The target was a CoA-binding domain-containing protein from the Pseudonocardiaceae. Its binding site centred on a largely nonpolar helix near the C-terminus, flanked by the N-terminal helix on one side and by a loop leading into another helix on the other.

Target sequence: MSDTATAERVLSEASTIAVVGLSRDPAKSAHSVPAAMQSAGFRVIPVHPSADVLLGERVYRSLADIPEHVDIVDVFRPSGEAAAVARDAAAIGATALWLQQGIISEEARTIAAEAGMDYVEDQCIAVVRALAGITR

Starting minibinder, 69 residues: MTKEEARKILIKLGNRFHKDLKQLIEEMKEAGELASEKDFQNYHAGAFAGAFRFMEDLREAVMEELDKQ

Predicted complex (target, then binder):
Amino acid sequence: MSDTATAERVLSEASTIAVVGLSRDPAKSAHSVPAAMQSAGFRVIPVHPSADVLLGERVYRSLADIPEHVDIVDVFRPSGEAAAVARDAAAIGATALWLQQGIISEEARTIAAEAGMDYVEDQCIAVVRALAGITR
Amino acid sequence: MTKEEARKILIKLGNRFHKDLKQLIEEMKEAGELASEKDFQNYHAGAFAGAFRFMEDLREAVMEELDKQ
Repeated sequence: MSDTATAERVLSEASTIAVVGLSRDPAKSAHSVPAAMQSAGFRVIPVHPSADVLLGERVYRSLADIPEHVDIVDVFRPSGEAAAVARDAAAIGATALWLQQGIISEEARTIAAEAGMDYVEDQCIAVVRALAGITR
Repeated sequence: MTKEEARKILIKLGNRFHKDLKQLIEEMKEAGELASEKDFQNYHAGAFAGAFRFMEDLREAVMEELDKQ
């Protein structure tokens, strides 16, 4: 009822996902997970410090550069970096912050709560999508 | 069991499976069971694409079985 119910609701209401730390390496879940979300019809917006195109999409240097509303900020960065991403997500008015499996941050949780963002941690967004039956 | 209860269990197990699959592939790589970096990349991409599609089918099958109760 707790984290699972929140994750399902957040995803059921979302269409646009900004992915922080989207990897160009197909041997990483930071690539295959966003690819699965894109295949399911979600709009995936890559954020990466140097790549120009990922998953066939234009890549932005930062969340602040994205010229449209973001529903979910999906994070593939180490737990110690999660708070900085949370602050950036809050600054652009994202609806939710999602830390992928294995990424946990009490500070990011607090920032999300204070900004009124929904918060998910330690779950794979593609697993939740598939097993909740969510498509776009 | 309700569909909601079943879905919560499936998602919990799906997250566990995803984590275990990541670990298995890393162990295969470190054990030398994947002949090249290209083989590792192809195996990883195929395994996870297949896993997510299987999860969709598994969800549908479970919900169909619950409808019979």

All structures and outcomes described here were computed, not measured.

The binder presented two helices. On the first, Leu10 and Ile11 lay against target Leu131, Arg7 formed a salt bridge with target Glu8, and Asn15 and His18 hydrogen-bonded to target Gln101. On the second, His44 held the target loop at Pro26 and Ala27, while Phe52, Met55, Glu56 and Arg59 followed the target's C-terminal helix. Each mutant was made from, and compared with, the best design so far, called the template.

## Mutant 1

Leu10Phe/Gly14Tyr/Phe40His ranked far worse than the starting design. Gly14 had grazed target Val127 and Leu131, with Leu10 alongside, while Phe40 rested on target Ala27. No reliable binding pose emerged. Two new rings on the first helix may have crowded the target, although the mutations were not separated.

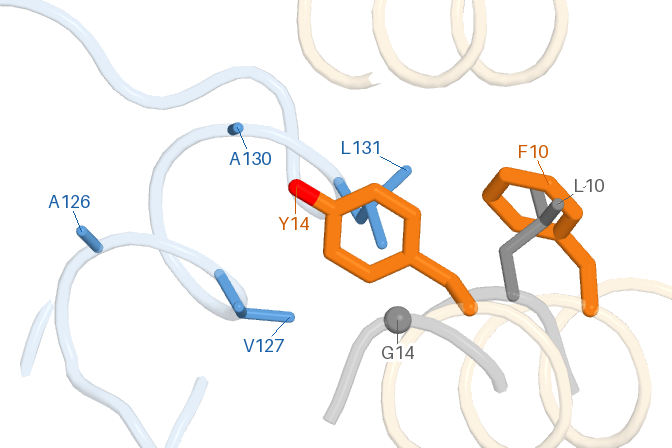
Gly14Tyr and Leu10Phe are overlaid on the template's pose near target Val127 and Leu131, with old side chains gray, new ones orange and target residues blue. The close-ups each come from a single predicted structure, whose polar contacts are dashed; the text counts only contacts that most of the models share.

## Mutant 2

Ile11Tyr/Phe52Val/Arg59Val greatly reduced predicted binding. Ile11 had sat among target Thr4, Glu8, Val128 and Leu131, Phe52 had covered target Ala36 and Ala126, and Arg59 had extended along target Leu131 to Gly133. The mutant could not be placed with confidence, perhaps because tyrosine was too bulky and the valines too short.

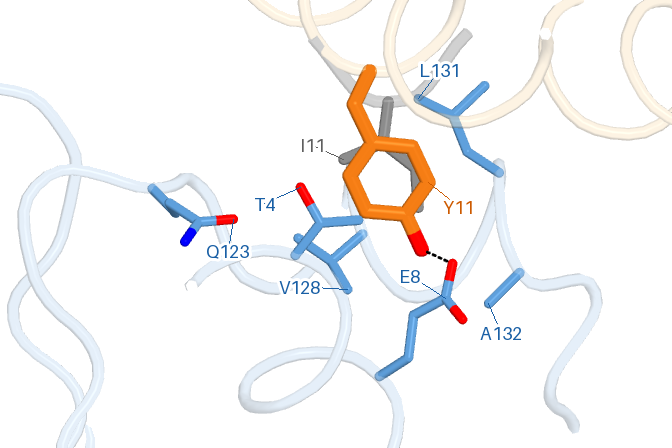
Ile11Tyr is shown among target Thr4, Glu8, Val128 and Leu131.

## Mutant 3

Lys19Glu/Met55Val was predicted to destabilize the complex severely. Lys19 had only skimmed target Gln101, whereas Met55 had lain across target Val127 and Leu131. A short, branched valine probably could not span that hydrophobic pair, but there was no dependable pose, and the charge reversal may also have mattered.

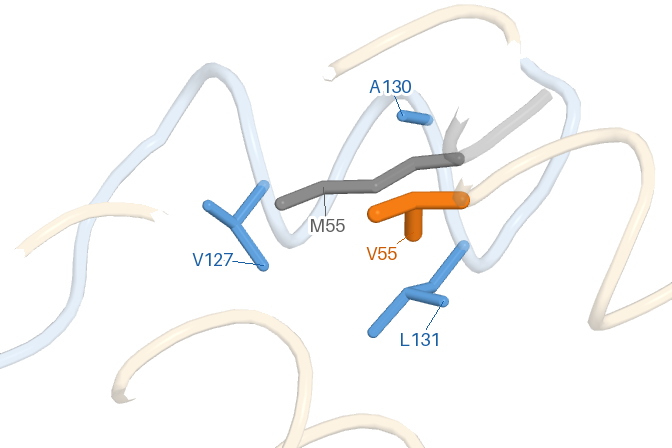
Met55Val is shown facing target Val127, Ala130 and Leu131.

## Mutant 4

Lys8Arg/Leu10Gln was far inferior by the score. The new arginine still met target Thr4, and the glutamine still met target Leu131, so the contacts offered little explanation. One possibility is that a polar amide made a poor partner for the target's leucine.

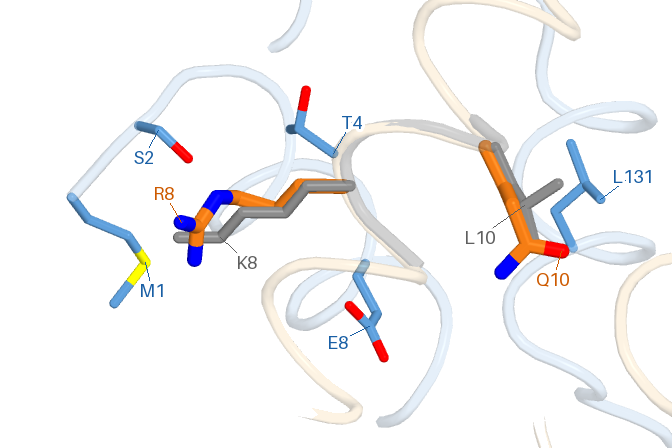
Lys8Arg and Leu10Gln appear beside target Thr4 and Leu131.

## Mutant 5

Arg59Thr alone was predicted to weaken binding sharply. Threonine kept contact with target Leu131 and hydrogen-bonded to its backbone, but no longer reached target Ala132 or Gly133. Farther away, binder His44 lost its bond to target Pro26. Covering the end of the target helix apparently mattered more than adding a hydrogen bond there.

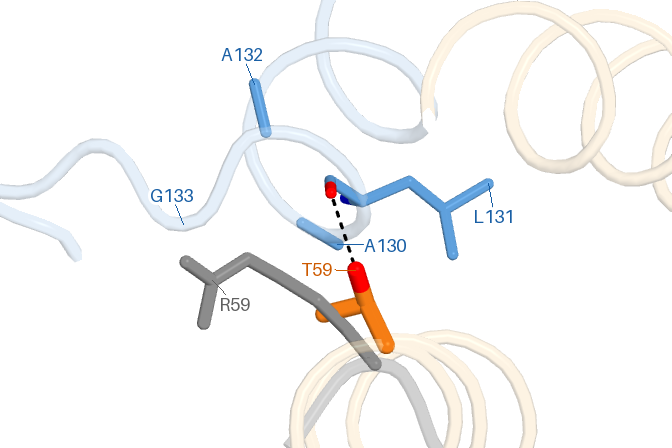
Arg59Thr is shown with target Leu131, Ala132 and Gly133.

## Mutant 6

Gln41Arg/His44Arg/Met55Leu ranked worse. Both arginines touched target Ala27, but the earlier contacts with target Pro26 and Lys28 disappeared, including the hydrogen bond from His44 to the proline's backbone. Leu55 retained methionine's partners. The losses suggested that long, charged side chains fitted this loop poorly.

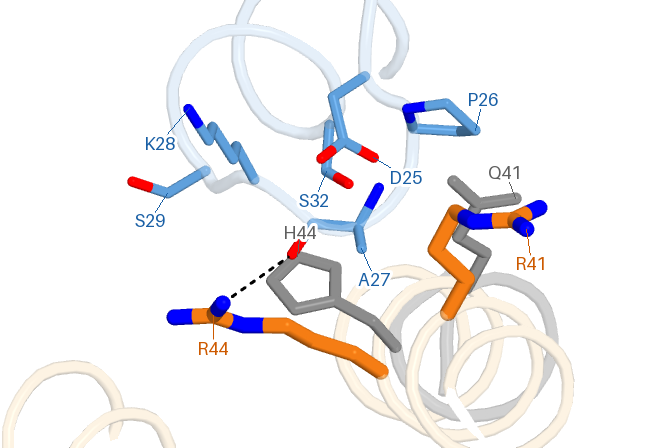
His44Arg and Gln41Arg are shown along target Pro26, Ala27 and Lys28.

## Mutant 7

With Gly14Met, predicted binding was greatly reduced. Glycine had sat just at the edge of contact with target Val127 and Leu131, and replacing it left no credible pose. Although methionine suits nonpolar partners, the lack of a side chain probably allowed the helices to approach closely.

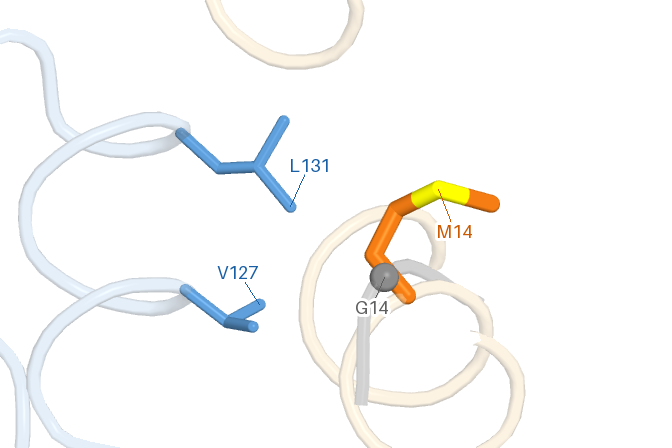
Gly14Met is shown opposite target Val127 and Leu131.

## Mutant 8

Asn15Gln improved predicted binding and gave a new template. Asparagine had touched target Gln123 and Val127, bonded to the backbone of target Cys124, and used its own backbone to bond to target Gln101. Glutamine preserved all of this, adding a side-chain hydrogen bond to target Gln101 and packing against target Cys124. Its extra methylene group plausibly supplied the necessary reach.

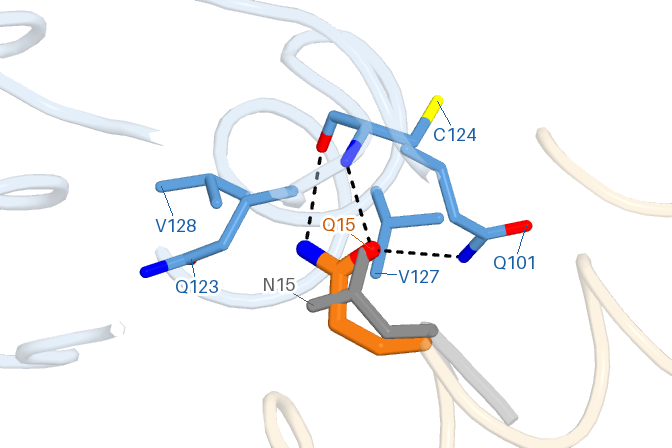
Asn15Gln is shown among target Gln101, Gln123, Cys124 and Val127.

## Mutant 9

Gln15Trp/His44Trp/Met55Trp ranked far below the new template. The binder adopted a different pose, in which Trp15 abandoned glutamine's polar network for target Thr4, Glu8, Val128 and Leu131. Trp44 had no lasting partner, and Trp55 merely brushed target Leu131. The original arrangement seemingly could not accommodate so much bulk.

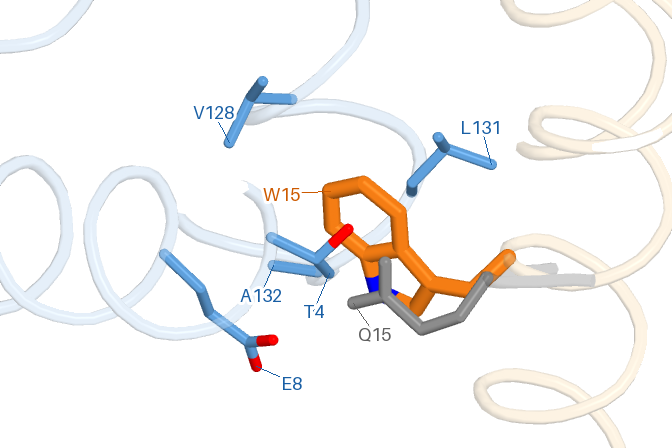
Gln15Trp is shown near target Thr4, Glu8, Val128 and Leu131, with the old binder overlaid on the new pose.

## Mutant 10

Met55Asp/Glu56Leu was predicted to weaken binding greatly. Met55 had covered target Val127 and Leu131, while Glu56 had formed a salt bridge with target Arg129. No trustworthy pose remained, probably because the mutations set a charge against the hydrophobic patch and removed one that had a partner.

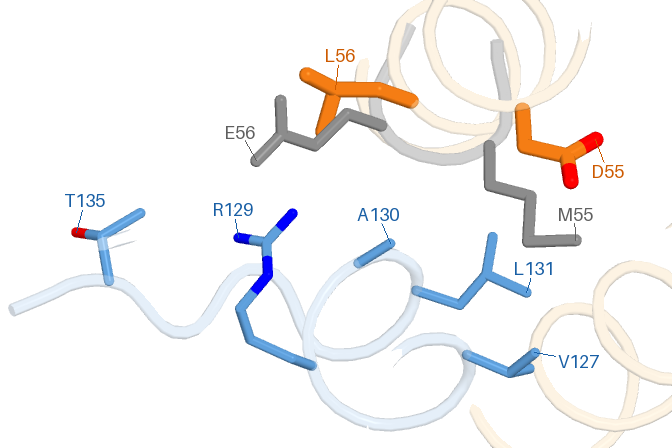
Glu56Leu and Met55Asp are overlaid on the template's pose beside target Val127, Arg129 and Leu131.

## Mutant 11

By the score, Arg7Thr/Phe52Ser/Glu56Lys was much inferior. The salt bridges to target Glu8 and Arg129 vanished, leaving Thr7 against target Thr4 and Lys56 against target Gly133. Ser52 gave up the ring's packing on target Ala36, Cys124 and Ala126, and His44 lost its bonds to the target loop. Both charge pairing and nonpolar burial likely suffered.

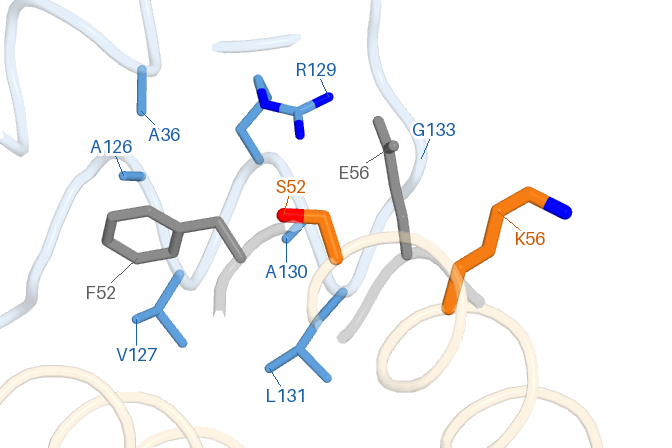
Phe52Ser and Glu56Lys appear with target Ala36, Ala126, Arg129 and Gly133.

## Mutant 12

Ile11Arg/Lys22Leu/Arg59Gln strongly destabilized the predicted complex. In the template, Ile11 had touched target Thr4 and Leu131, Lys22 had met target Ser29, and Arg59 had covered the end of the target helix. The mutant's placement was uncertain. Burying a charge in place of isoleucine was one plausible cause.

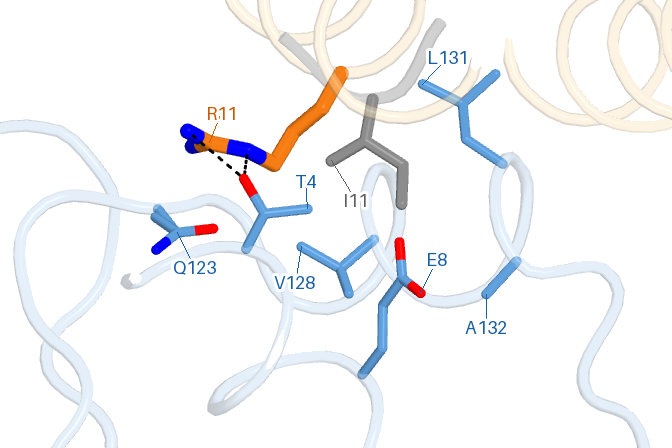
Ile11Arg is shown near target Thr4, Glu8 and Leu131.

## Mutant 13

Lys22Ala/Phe48Met/Arg59His was predicted to strengthen binding, and all three mutations joined Gln15 in the template. His59 kept arginine's coverage of target Leu131, Ala132 and Gly133 while adding a hydrogen bond to that leucine's backbone. Met48 settled against target Ser32, which phenylalanine had scarcely reached, and Ala22 largely withdrew from target Ser29. Binder Leu58 also gained contact with target Leu131. Histidine's polar ring and methionine's flexibility may both have helped, but their contributions were not isolated.

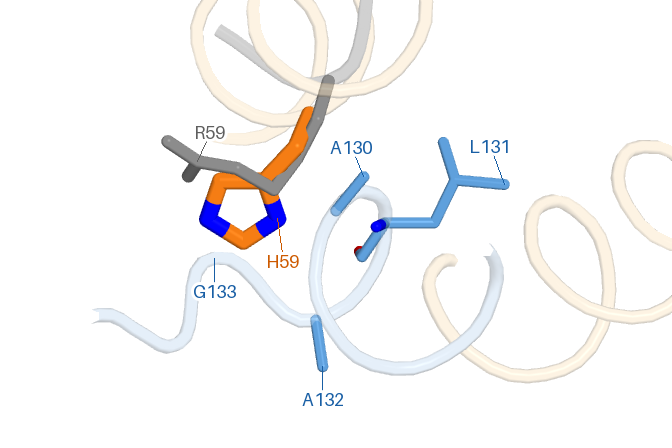
Arg59His is shown with target Leu131, Ala132 and Gly133.

## Mutant 14

Leu10Phe/Ile11Trp/Glu37Arg ranked far worse than this template. Glu37 had been close to the like charge of target Asp25, so reversing it could have relieved repulsion. However, no convincing pose was found. Any benefit may have been outweighed by larger rings where Leu10 and Ile11 had met target Leu131.

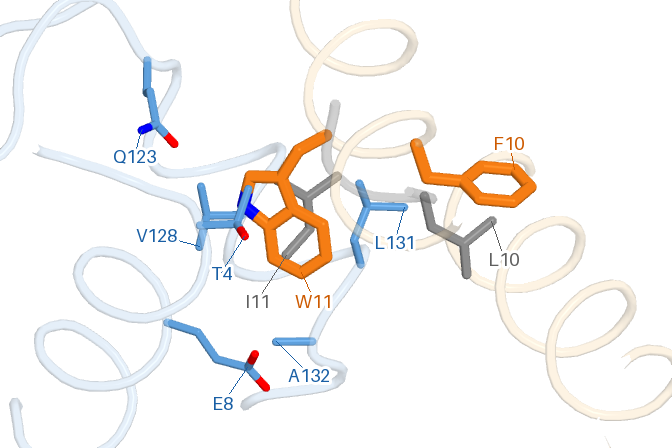
Ile11Trp and Leu10Phe appear near target Thr4, Val128 and Leu131.

## Mutant 15

Leu10Phe/Glu56Trp sharply reduced predicted binding. Tryptophan could not reproduce glutamate's salt bridge with target Arg129, and phenylalanine again added bulk where leucine had met target Leu131. Either change could have accounted for the lack of a well-defined pose.

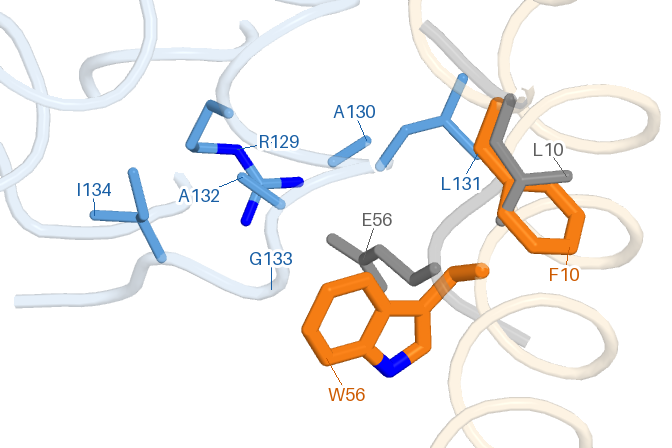
Glu56Trp and Leu10Phe are overlaid on the template's pose near target Arg129, Ala130 and Leu131.

## Mutant 16

His44Gln/Phe52Gln/Glu56Trp was predicted to destabilize the complex greatly. His44 had hydrogen-bonded to target Ala27 and Ser32, Phe52 had covered target Ala36, Ala126 and Val127, and Glu56 had paired with target Arg129. The binder could no longer be positioned reliably, presumably because so much of the second helix's contact surface had changed character.

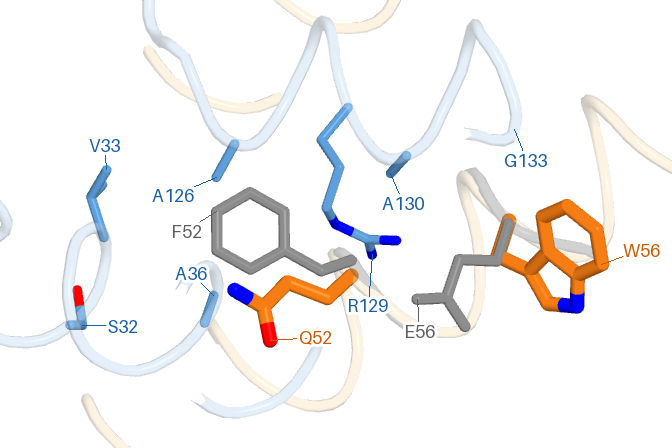
Phe52Gln and Glu56Trp are overlaid on the template's pose near target Ala36, Ala126 and Arg129.

## Mutant 17

His18Val/Met55Leu scored as far inferior. Val18 still touched target Val127 but lost histidine's hydrogen bond to target Gln101 and its contact with target Cys124. Binder Gln15 also lost its side-chain bond to target Gln101, suggesting that the polar residues supported each other. Leu55 kept methionine's partners, although binder Leu58 parted from target Leu131.

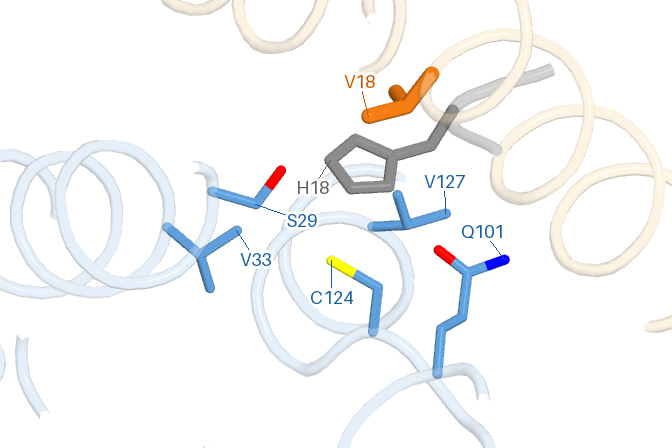
His18Val is shown beside target Gln101, Cys124 and Val127.

## Mutant 18

Ile11Tyr, now made alone, ranked far worse. Tyrosine retained isoleucine's contacts with target Thr4, Val128 and Leu131 and even hydrogen-bonded to target Glu8. However, binder Arg7 lost its packing against target Glu8 and Ala132, and binder Lys8 left target Thr4. The larger ring appeared to gain its contacts at its neighbours' expense.

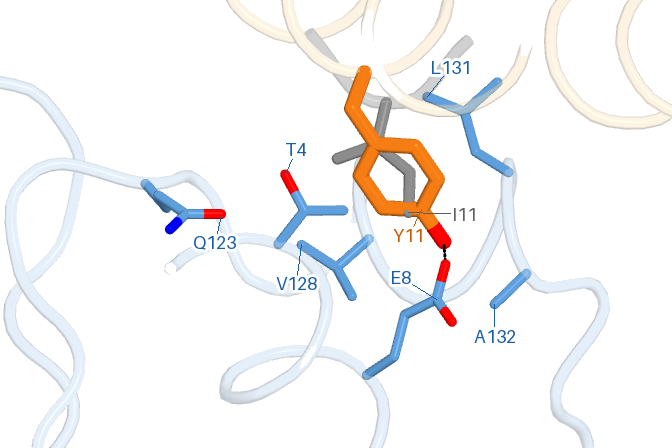
Ile11Tyr is shown with target Thr4, Glu8, Leu131 and Ala132.

## Mutant 19

Ala35Lys/Phe40His was superior by the score, and both mutations were kept. Position 35, in the binder's loop, had no persistent target contact before or after, and His40 rested on target Ala27 as phenylalanine had. Binder Phe52 gained contact with target Cys124, but the contacts did not clearly explain the result. Polar side chains may simply have suited these peripheral positions.

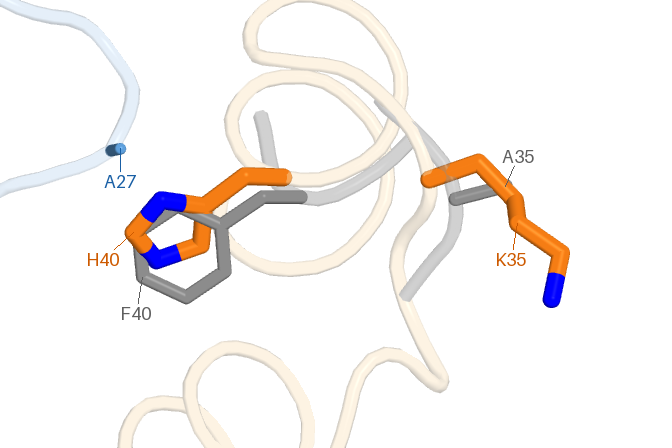
Phe40His and Ala35Lys are shown with target Ala27.

## The final design

Mutant 19 was the best overall and ranked far better than the start. It carried Asn15Gln/Lys22Ala/Ala35Lys/Phe40His/Phe48Met/Arg59His, and its interface was predicted with confidence.

Final sequence: MTKEEARKILIKLGQRFHKDLAQLIEEMKEAGELKSEKDHQNYHAGAMAGAFRFMEDLHEAVMEELDKQ

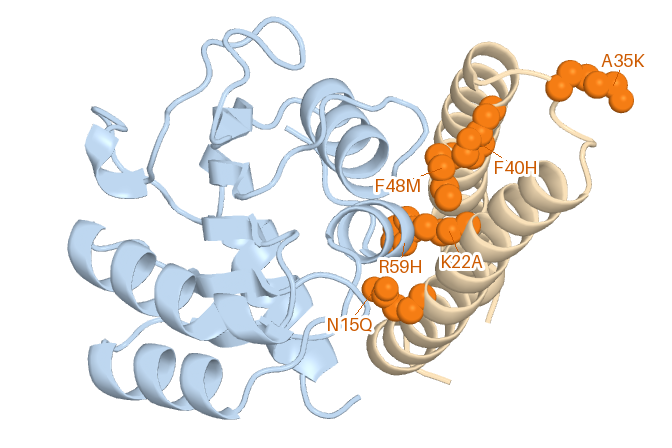
The whole final complex is shown with the target pale blue, the binder pale orange and side chains that differ from the start as orange spheres.

The predictions favored a close-fitting nonpolar core around target Val127 and Leu131, built from binder Leu10, Ile11, Gly14, Phe52 and Met55. Single mutations argued directly for keeping position 11 aliphatic and modest in size, and position 14 minimal. Support for the other three came only from combined mutations.

Around that core, the predictions preferred polar groups with adequate reach: Gln15 and His18 at target Gln101, His44 at the target loop and Ser32, and His59 across the end of the target helix. The better-ranked designs also kept Arg7 opposite target Glu8 and Glu56 opposite target Arg129. Ala22, Lys35, His40, Met48 and His59 were favored as members of groups rather than individually.

On this computed evidence, the changes to avoid were added bulk at binder positions 10, 11 and 14, polar or charged residues in the core, broken salt bridges, and a side chain at position 59 too short to reach target Ala132 and Gly133.